The target is a bacterial protein containing a HicB-like antitoxin domain, and this sequence may be just one domain of it: MSYKIDVVIEKDADGYYAYCPALKGCQTQGDTLEEVQANIKEAIELYLSTLSEEEKQALQKQEVLTMTLEMQVA

The binder is a 119-residue nanobody, which starts as: EVQLLESGGGEVQPGGSLRLSCAASGFTFPGRAMSWYRQAPGKQREWVSVIFSSGTTQYAESVKGRFTISRDNAKNTLYLQMSSLRAEDTAVYYCAKLDDVDGGVELYWGQGTLVTVKP

Predicted starting complex, target first:
Amino acid sequence: MSYKIDVVIEKDADGYYAYCPALKGCQTQGDTLEEVQANIKEAIELYLSTLSEEEKQALQKQEVLTMTLEMQVA
Amino acid sequence: EVQLLESGGGEVQPGGSLRLSCAASGFTFPGRAMSWYRQAPGKQREWVSVIFSSGTTQYAESVKGRFTISRDNAKNTLYLQMSSLRAEDTAVYYCAKLDDVDGGVELYWGQGTLVTVKP
């Protein structure tokens, strides 16, 4: 069975950080984009492998929606 | 055949140190993420630490700064260096790998090694 997992990758001066909004606590880091992409894939595999069938079914019903807002603040 | 054999468990006083080892065979060790889990009496098994194929390490918040995961690819051995041990660290510790099966991945577990931190 395949799962579609949304990943958010953040980059700053220290490197790359990745996490999964739908998978609480599933996160990793890397020095390059390629590294963090490989690491988060492994992290997701580990995370999913610990879930019960009921938890996996609940995950399949969940949706993650993202949007970008431009905000002006003082 | 995949085999994971944990060792290094024992009794230790609070504040003490232990190093756990996991001898791995039957798969391509350097190309897989490896992890440690633990299970205290009467509790669910919980994740402790992971070392990714890239060498990146991560730790559960409860063990950060006290435990260090490492691997020796030449010896096909995973390690967990534990320090500043506390009574709540008492558990059976398991090393685990992802088992690559048709249709997905599953965790393969060793038999575990008991760590007892005396109160």

The site combines a target strand, Gln27 to Gln29, with a helical surface made of Glu35, Asn39, Glu42, Ala43, Glu45, Leu46, Ser49 and Thr50. Numbering runs sequentially along each chain and follows no antibody scheme. All structures here are predictions, and every verdict on binding is inferred from them without any measurement.

Each candidate makes one or more substitutions in the incumbent, the best nanobody so far. The first incumbent is the starting design, which the model cannot place on the target with confidence.

What does F52Y/T56H/Q58Y do in the binder's CDR2 loop? It makes the nanobody less likely to bind, by the model. Neither version has a reliable pose, so contacts cannot explain why these three aromatic replacements fare worse.

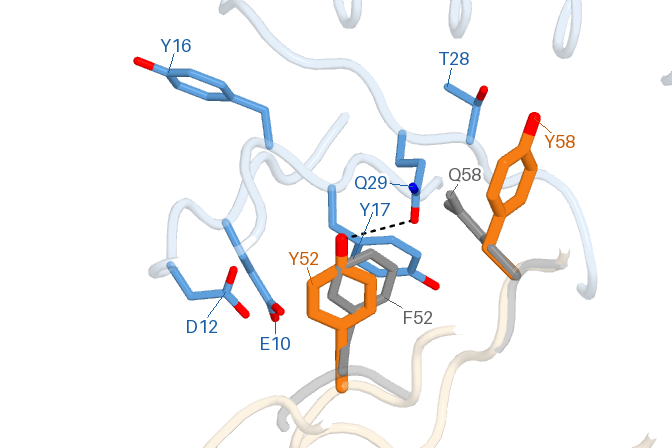
F52Y and Q58Y, with the old binder laid onto the new pose, old side chains in gray, new ones in orange, and target residues including Tyr16, Tyr17 and Thr28 in blue. Only one of the repeated predictions is pictured each time, with dashes for its possible hydrogen bonds; the text counts only contacts that most of the models share.

How about a run of histidines in CDR3, V105H/E106H/L107H? Predicted binding again becomes less likely. Two hydrophobic side chains and an acid are replaced, but the placement is uncertain before and after, and the starting design stays.

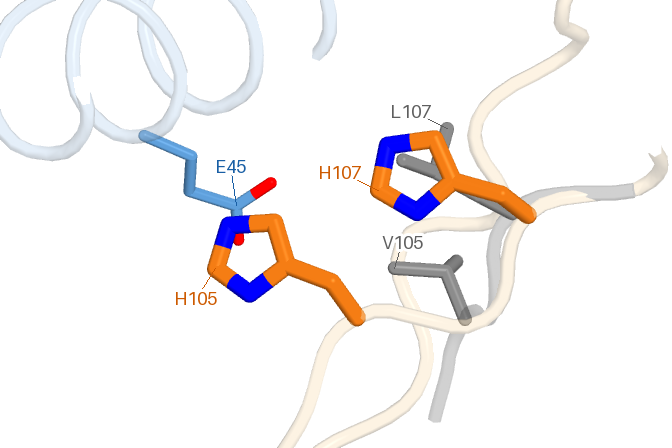
V105H and L107H near target Glu45, with the old binder laid onto the new pose.

What happens with P30D in CDR1? The model finds this candidate more likely to bind, and it becomes the incumbent. The nanobody now has a defined pose, although its Asp30 makes no consistent contact with the target. The benefit may be indirect, perhaps because removing proline lets the loop take a different shape.

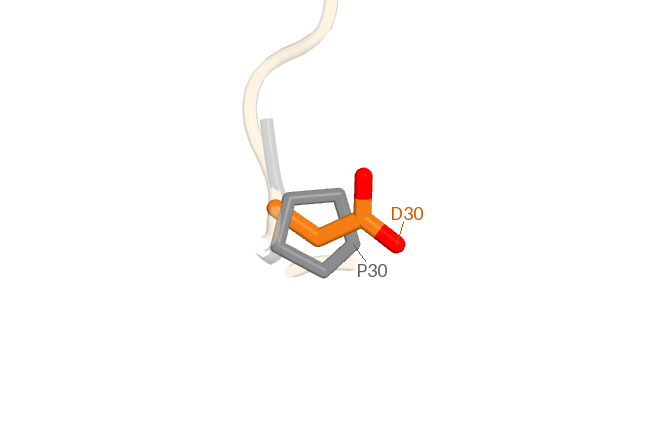
P30D, with no target residue close enough to be drawn.

And an aspartate next door, G31D? This one is less likely to bind, by the model. The binder's Gly31 has no lasting target contact to lose, yet the pose becomes uncertain. The loop may need glycine's flexibility, but the contacts do not settle the matter.

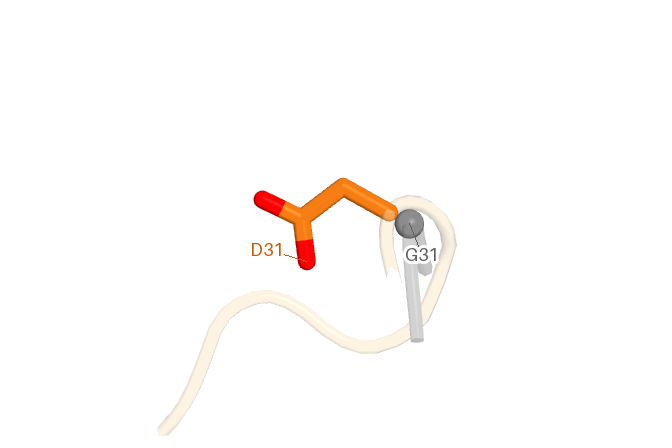
G31D, with no target residue near enough to show.

What does Q58D do in CDR2? It lowers the predicted likelihood of binding. The incumbent's Gln58 hydrogen-bonds to the backbone of target Gln27, and both bonds to and rests against target Thr28. With aspartate there is no dependable pose, plausibly because it is shorter and its charged side chain cannot donate a hydrogen bond.

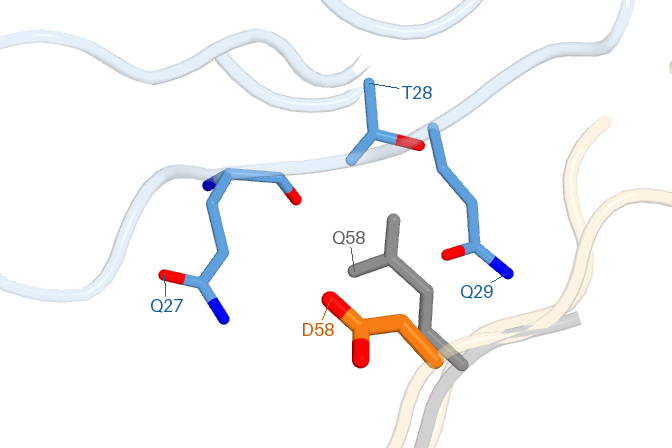
Q58D beside target Gln27, Thr28 and Gln29.

How does T56L fare? By the model, it is far less likely to bind. The binder's Thr56 hydrogen-bonds to target Glu35 and Asn39, and with leucine the nanobody has no clear placement. A larger side chain without a hydroxyl probably suits this polar patch poorly.

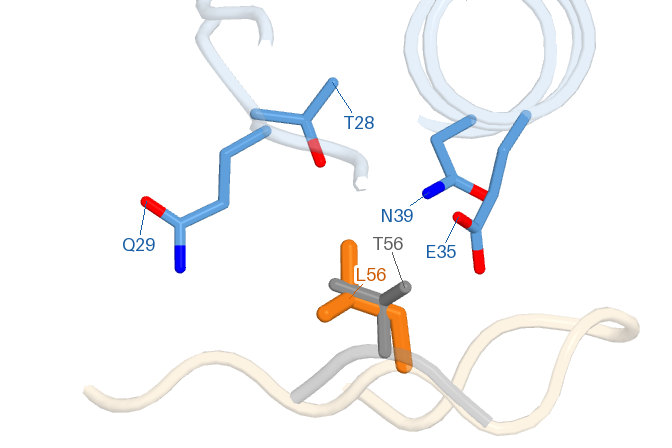
T56L among target Thr28, Gln29, Glu35 and Asn39.

What about three larger side chains in CDR2, F52W/S54R/T57Q? Binding becomes much less likely in the prediction. In the incumbent, Phe52 lies against target Thr28, Asn39, Glu42 and Ala43, spanning strand and helix. Its Ser54 touches target Glu35 and hydrogen-bonds to Asn39, while its Thr57 has no regular partner. Crowding could explain why the pose is no longer reliable, but no single substitution can be blamed.

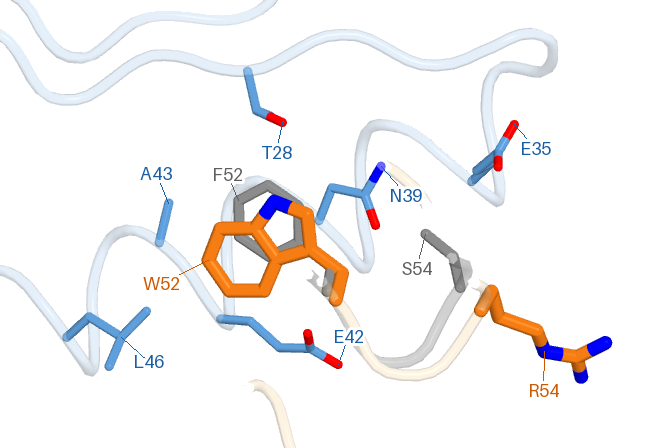
F52W and S54R laid onto the earlier design's pose, near target Thr28, Glu35, Asn39 and Glu42.

Where does F52Q/T56H/L98Y lead? The model rates it far less likely to bind. It changes three contact points together: the binder's Phe52 ring, its Thr56 hydrogen bonds, and its Leu98, which sits against target Glu45 and Leu46. Any of these changes could account for the uncertain pose that results.

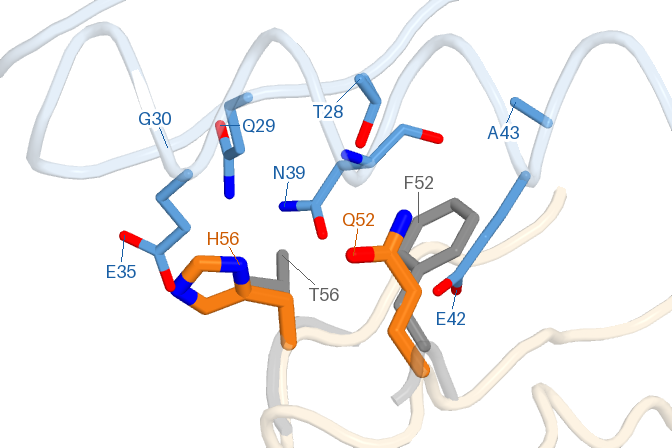
F52Q and T56H laid onto the earlier design's pose, near target Thr28, Glu35, Asn39 and Glu42.

What if two side chains shrink, with T56G/Q58N? The modelled chance of binding falls sharply. Glycine lacks the hydroxyl that binder Thr56 offers to target Glu35 and Asn39, and asparagine keeps the amide of binder Gln58 but has less reach toward the target strand. No convincing pose remains, possibly because both sets of hydrogen bonds suffer.

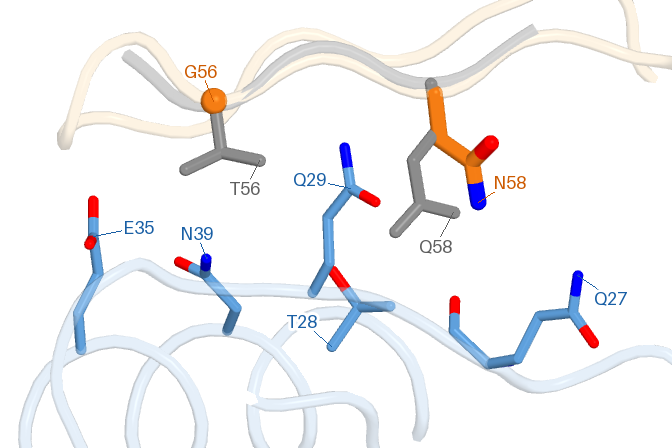
T56G and Q58N laid onto the earlier design's pose, beside target Gln27, Thr28, Glu35 and Asn39.

How does F52L/L98R compare? It is far less likely to bind than the incumbent, by the model. Leucine keeps binder position 52 hydrophobic but gives up the flat ring, while arginine puts a charge where binder Leu98 meets target Glu45 and Leu46. The placement becomes doubtful, which suggests that any attraction to the nearby glutamate fails to make up for disturbed packing.

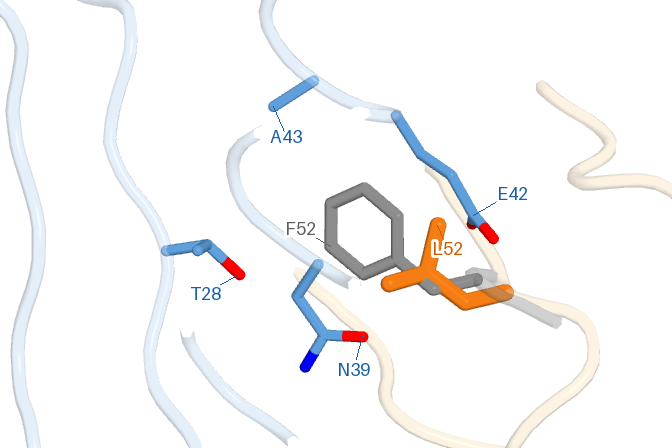
F52L laid onto the earlier design's pose, with target Thr28, Asn39, Glu42 and Ala43.

What comes of S53K/T56K/V105M? The prediction makes it much less likely to bind. The incumbent's Ser53 makes hydrogen bonds to target Glu42, one involving backbone, its Thr56 bonds to target Glu35 and Asn39, and its Val105 only grazes target Ser49. Although lysines complement the site's acids in charge, the candidate has no settled pose. Losing Thr56 may be enough, given T56L, but this candidate does not isolate it.

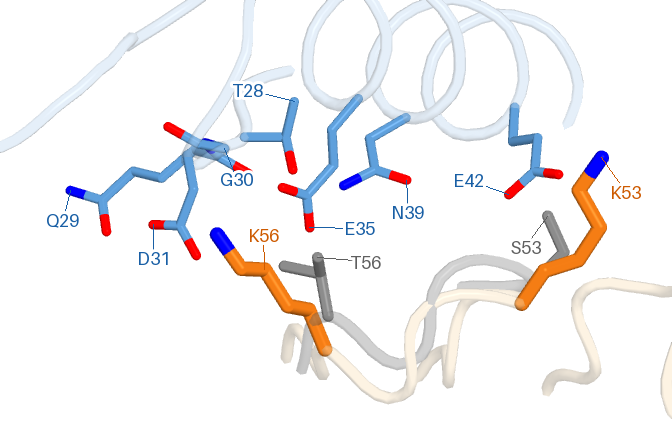
S53K and T56K with target residues including Glu35, Asn39 and Glu42.

And F29D/A33S/S53R? This candidate is far more likely to bind, by the model, and all three substitutions join P30D in the incumbent. Where binder Ala33 simply rests on target Glu42, Ser33 makes a backbone hydrogen bond to it. Binder Arg53 keeps the backbone hydrogen bond to Glu42 but loses serine's other bond, and position 29 has no persistent contact before or after. Elsewhere, the binder's framework Tyr37 now meets target Thr50. A better fit along the helix is a reasonable inference, though the credit belongs to the trio.

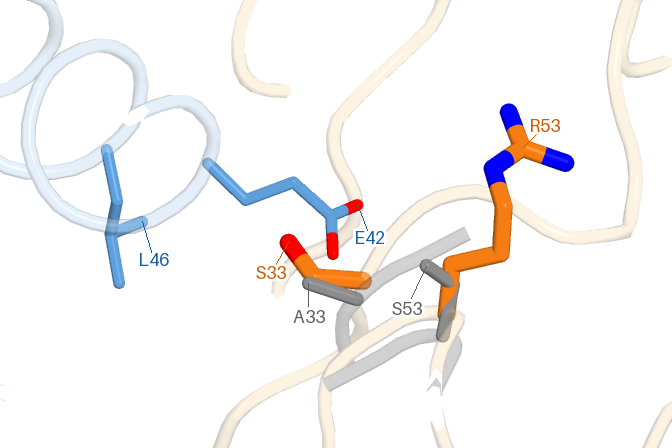
A33S and S53R beside target Glu42 and Leu46.

What is the effect of R32T in CDR1? Predicted binding becomes far less likely. The binder's Arg32 forms a salt bridge with target Glu45, whereas the short, neutral threonine finds no steady partner. The bond from binder Ser33 to target Glu42 disappears too, so the arginine probably helps hold its neighbor in place.

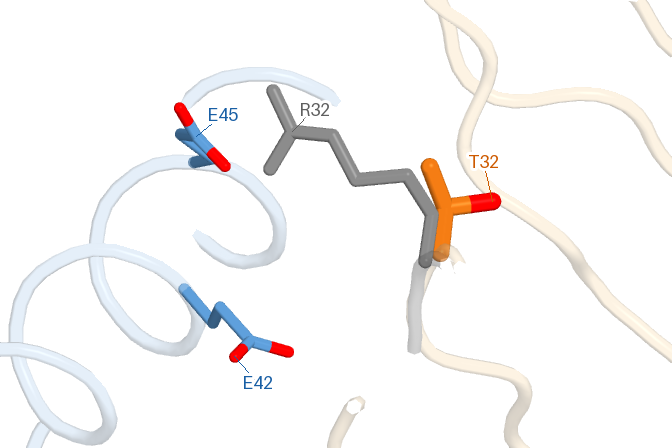
R32T with target Glu42 and Glu45.

How does an arginine fare in CDR2, with F52R? The model judges it much less likely to bind. In this incumbent, Phe52 presses against target Asn39, Glu42 and Ala43, and replacing it alone leaves the pose unresolved. This spot seems to favor a phenyl ring over a flexible positive side chain, even with an acid close by.

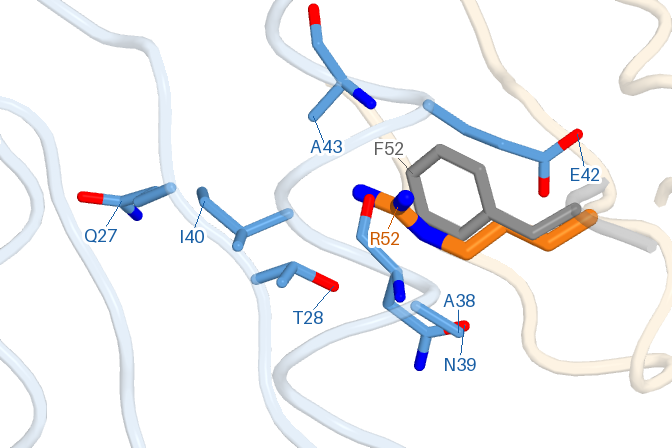
F52R laid onto the earlier design's pose, near target Thr28, Asn39, Glu42 and Ala43.

What about redistributing positive charge with R32Q/S54K/V105R? That leaves the nanobody far less likely to bind in the model. The incumbent uses Arg32 for its salt bridge to target Glu45, Ser54 for a hydrogen bond to target Asn39, and Val105 for packing against Glu45. The candidate cannot be placed reliably. Losing Arg32 is a plausible cause, given R32T, though the other substitutions may contribute.

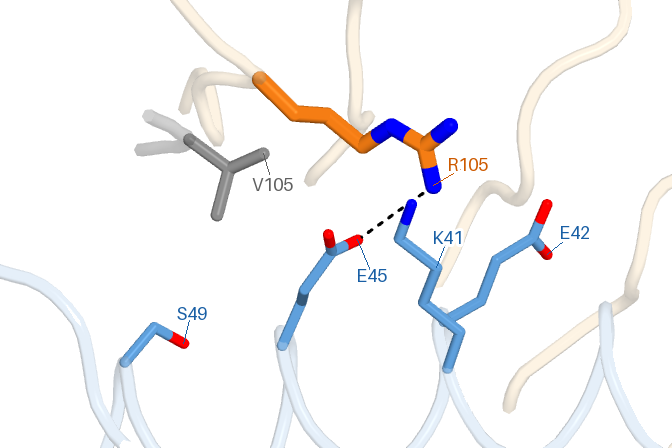
V105R near target Lys41, Glu42, Glu45 and Ser49.

What does G104S/V105A do in CDR3? It is more likely to bind, by the model, and takes over as the incumbent. Binder position 104 makes no sustained contact as either glycine or serine, and Ala105 lies against target Glu45 as valine does. These contacts do not explain the gain, and neither substitution is tested alone.

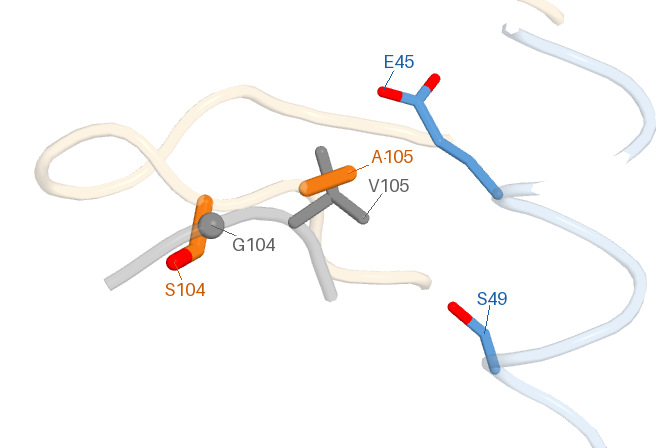
G104S and V105A beside target Glu45 and Ser49.

The best design overall carries F29D/P30D/A33S/S53R/G104S/V105A. It has a confidently predicted interface and is far more likely to bind than the starting design, by the model. Its sequence is: EVQLLESGGGEVQPGGSLRLSCAASGFTDDGRSMSWYRQAPGKQREWVSVIFRSGTTQYAESVKGRFTISRDNAKNTLYLQMSSLRAEDTAVYYCAKLDDVDGSAELYWGQGTLVTVKP

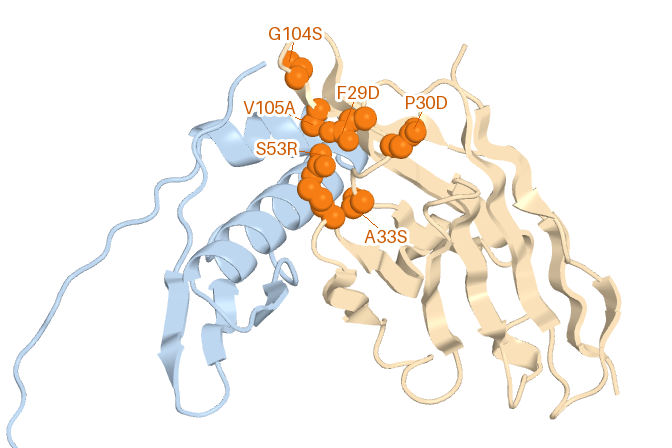
The whole final complex, with the target in pale blue, the binder in pale orange, and side chains that differ from the start as orange spheres.

The predictions favor a binder that meets this target's acidic helix with specifically placed partners. A long, positive Arg32 forms salt bridges with target Glu42 and Glu45 in the final design, while binder Ser33 and Arg53 make backbone hydrogen bonds to Glu42. In CDR2, the favored set is a phenyl ring at 52 between strand and helix, small hydroxyl side chains at 54 and 56 for target Asn39, and a glutamine at 58 long enough to reach target Gln27 and Thr28.

Packing completes the modelled interface. Binder Leu98 covers target Glu42, Glu45 and Leu46, and a small Ala105 suffices against Glu45. Binder Leu107 meets target Leu46 and Ser49, and binder Tyr37 meets target Thr50. Away from the contacts, the model prefers aspartate to proline at binder position 30, and glycine to aspartate at 31.

The clearest things to avoid, each shown by a single substitution, are threonine in place of the binder's Arg32, arginine in place of Phe52, leucine in place of Thr56 and aspartate in place of Gln58. Every combination that alters one of those positions also fares worse. Even on this acidic site, the predictions do not favor adding positive charge at the expense of those contacts.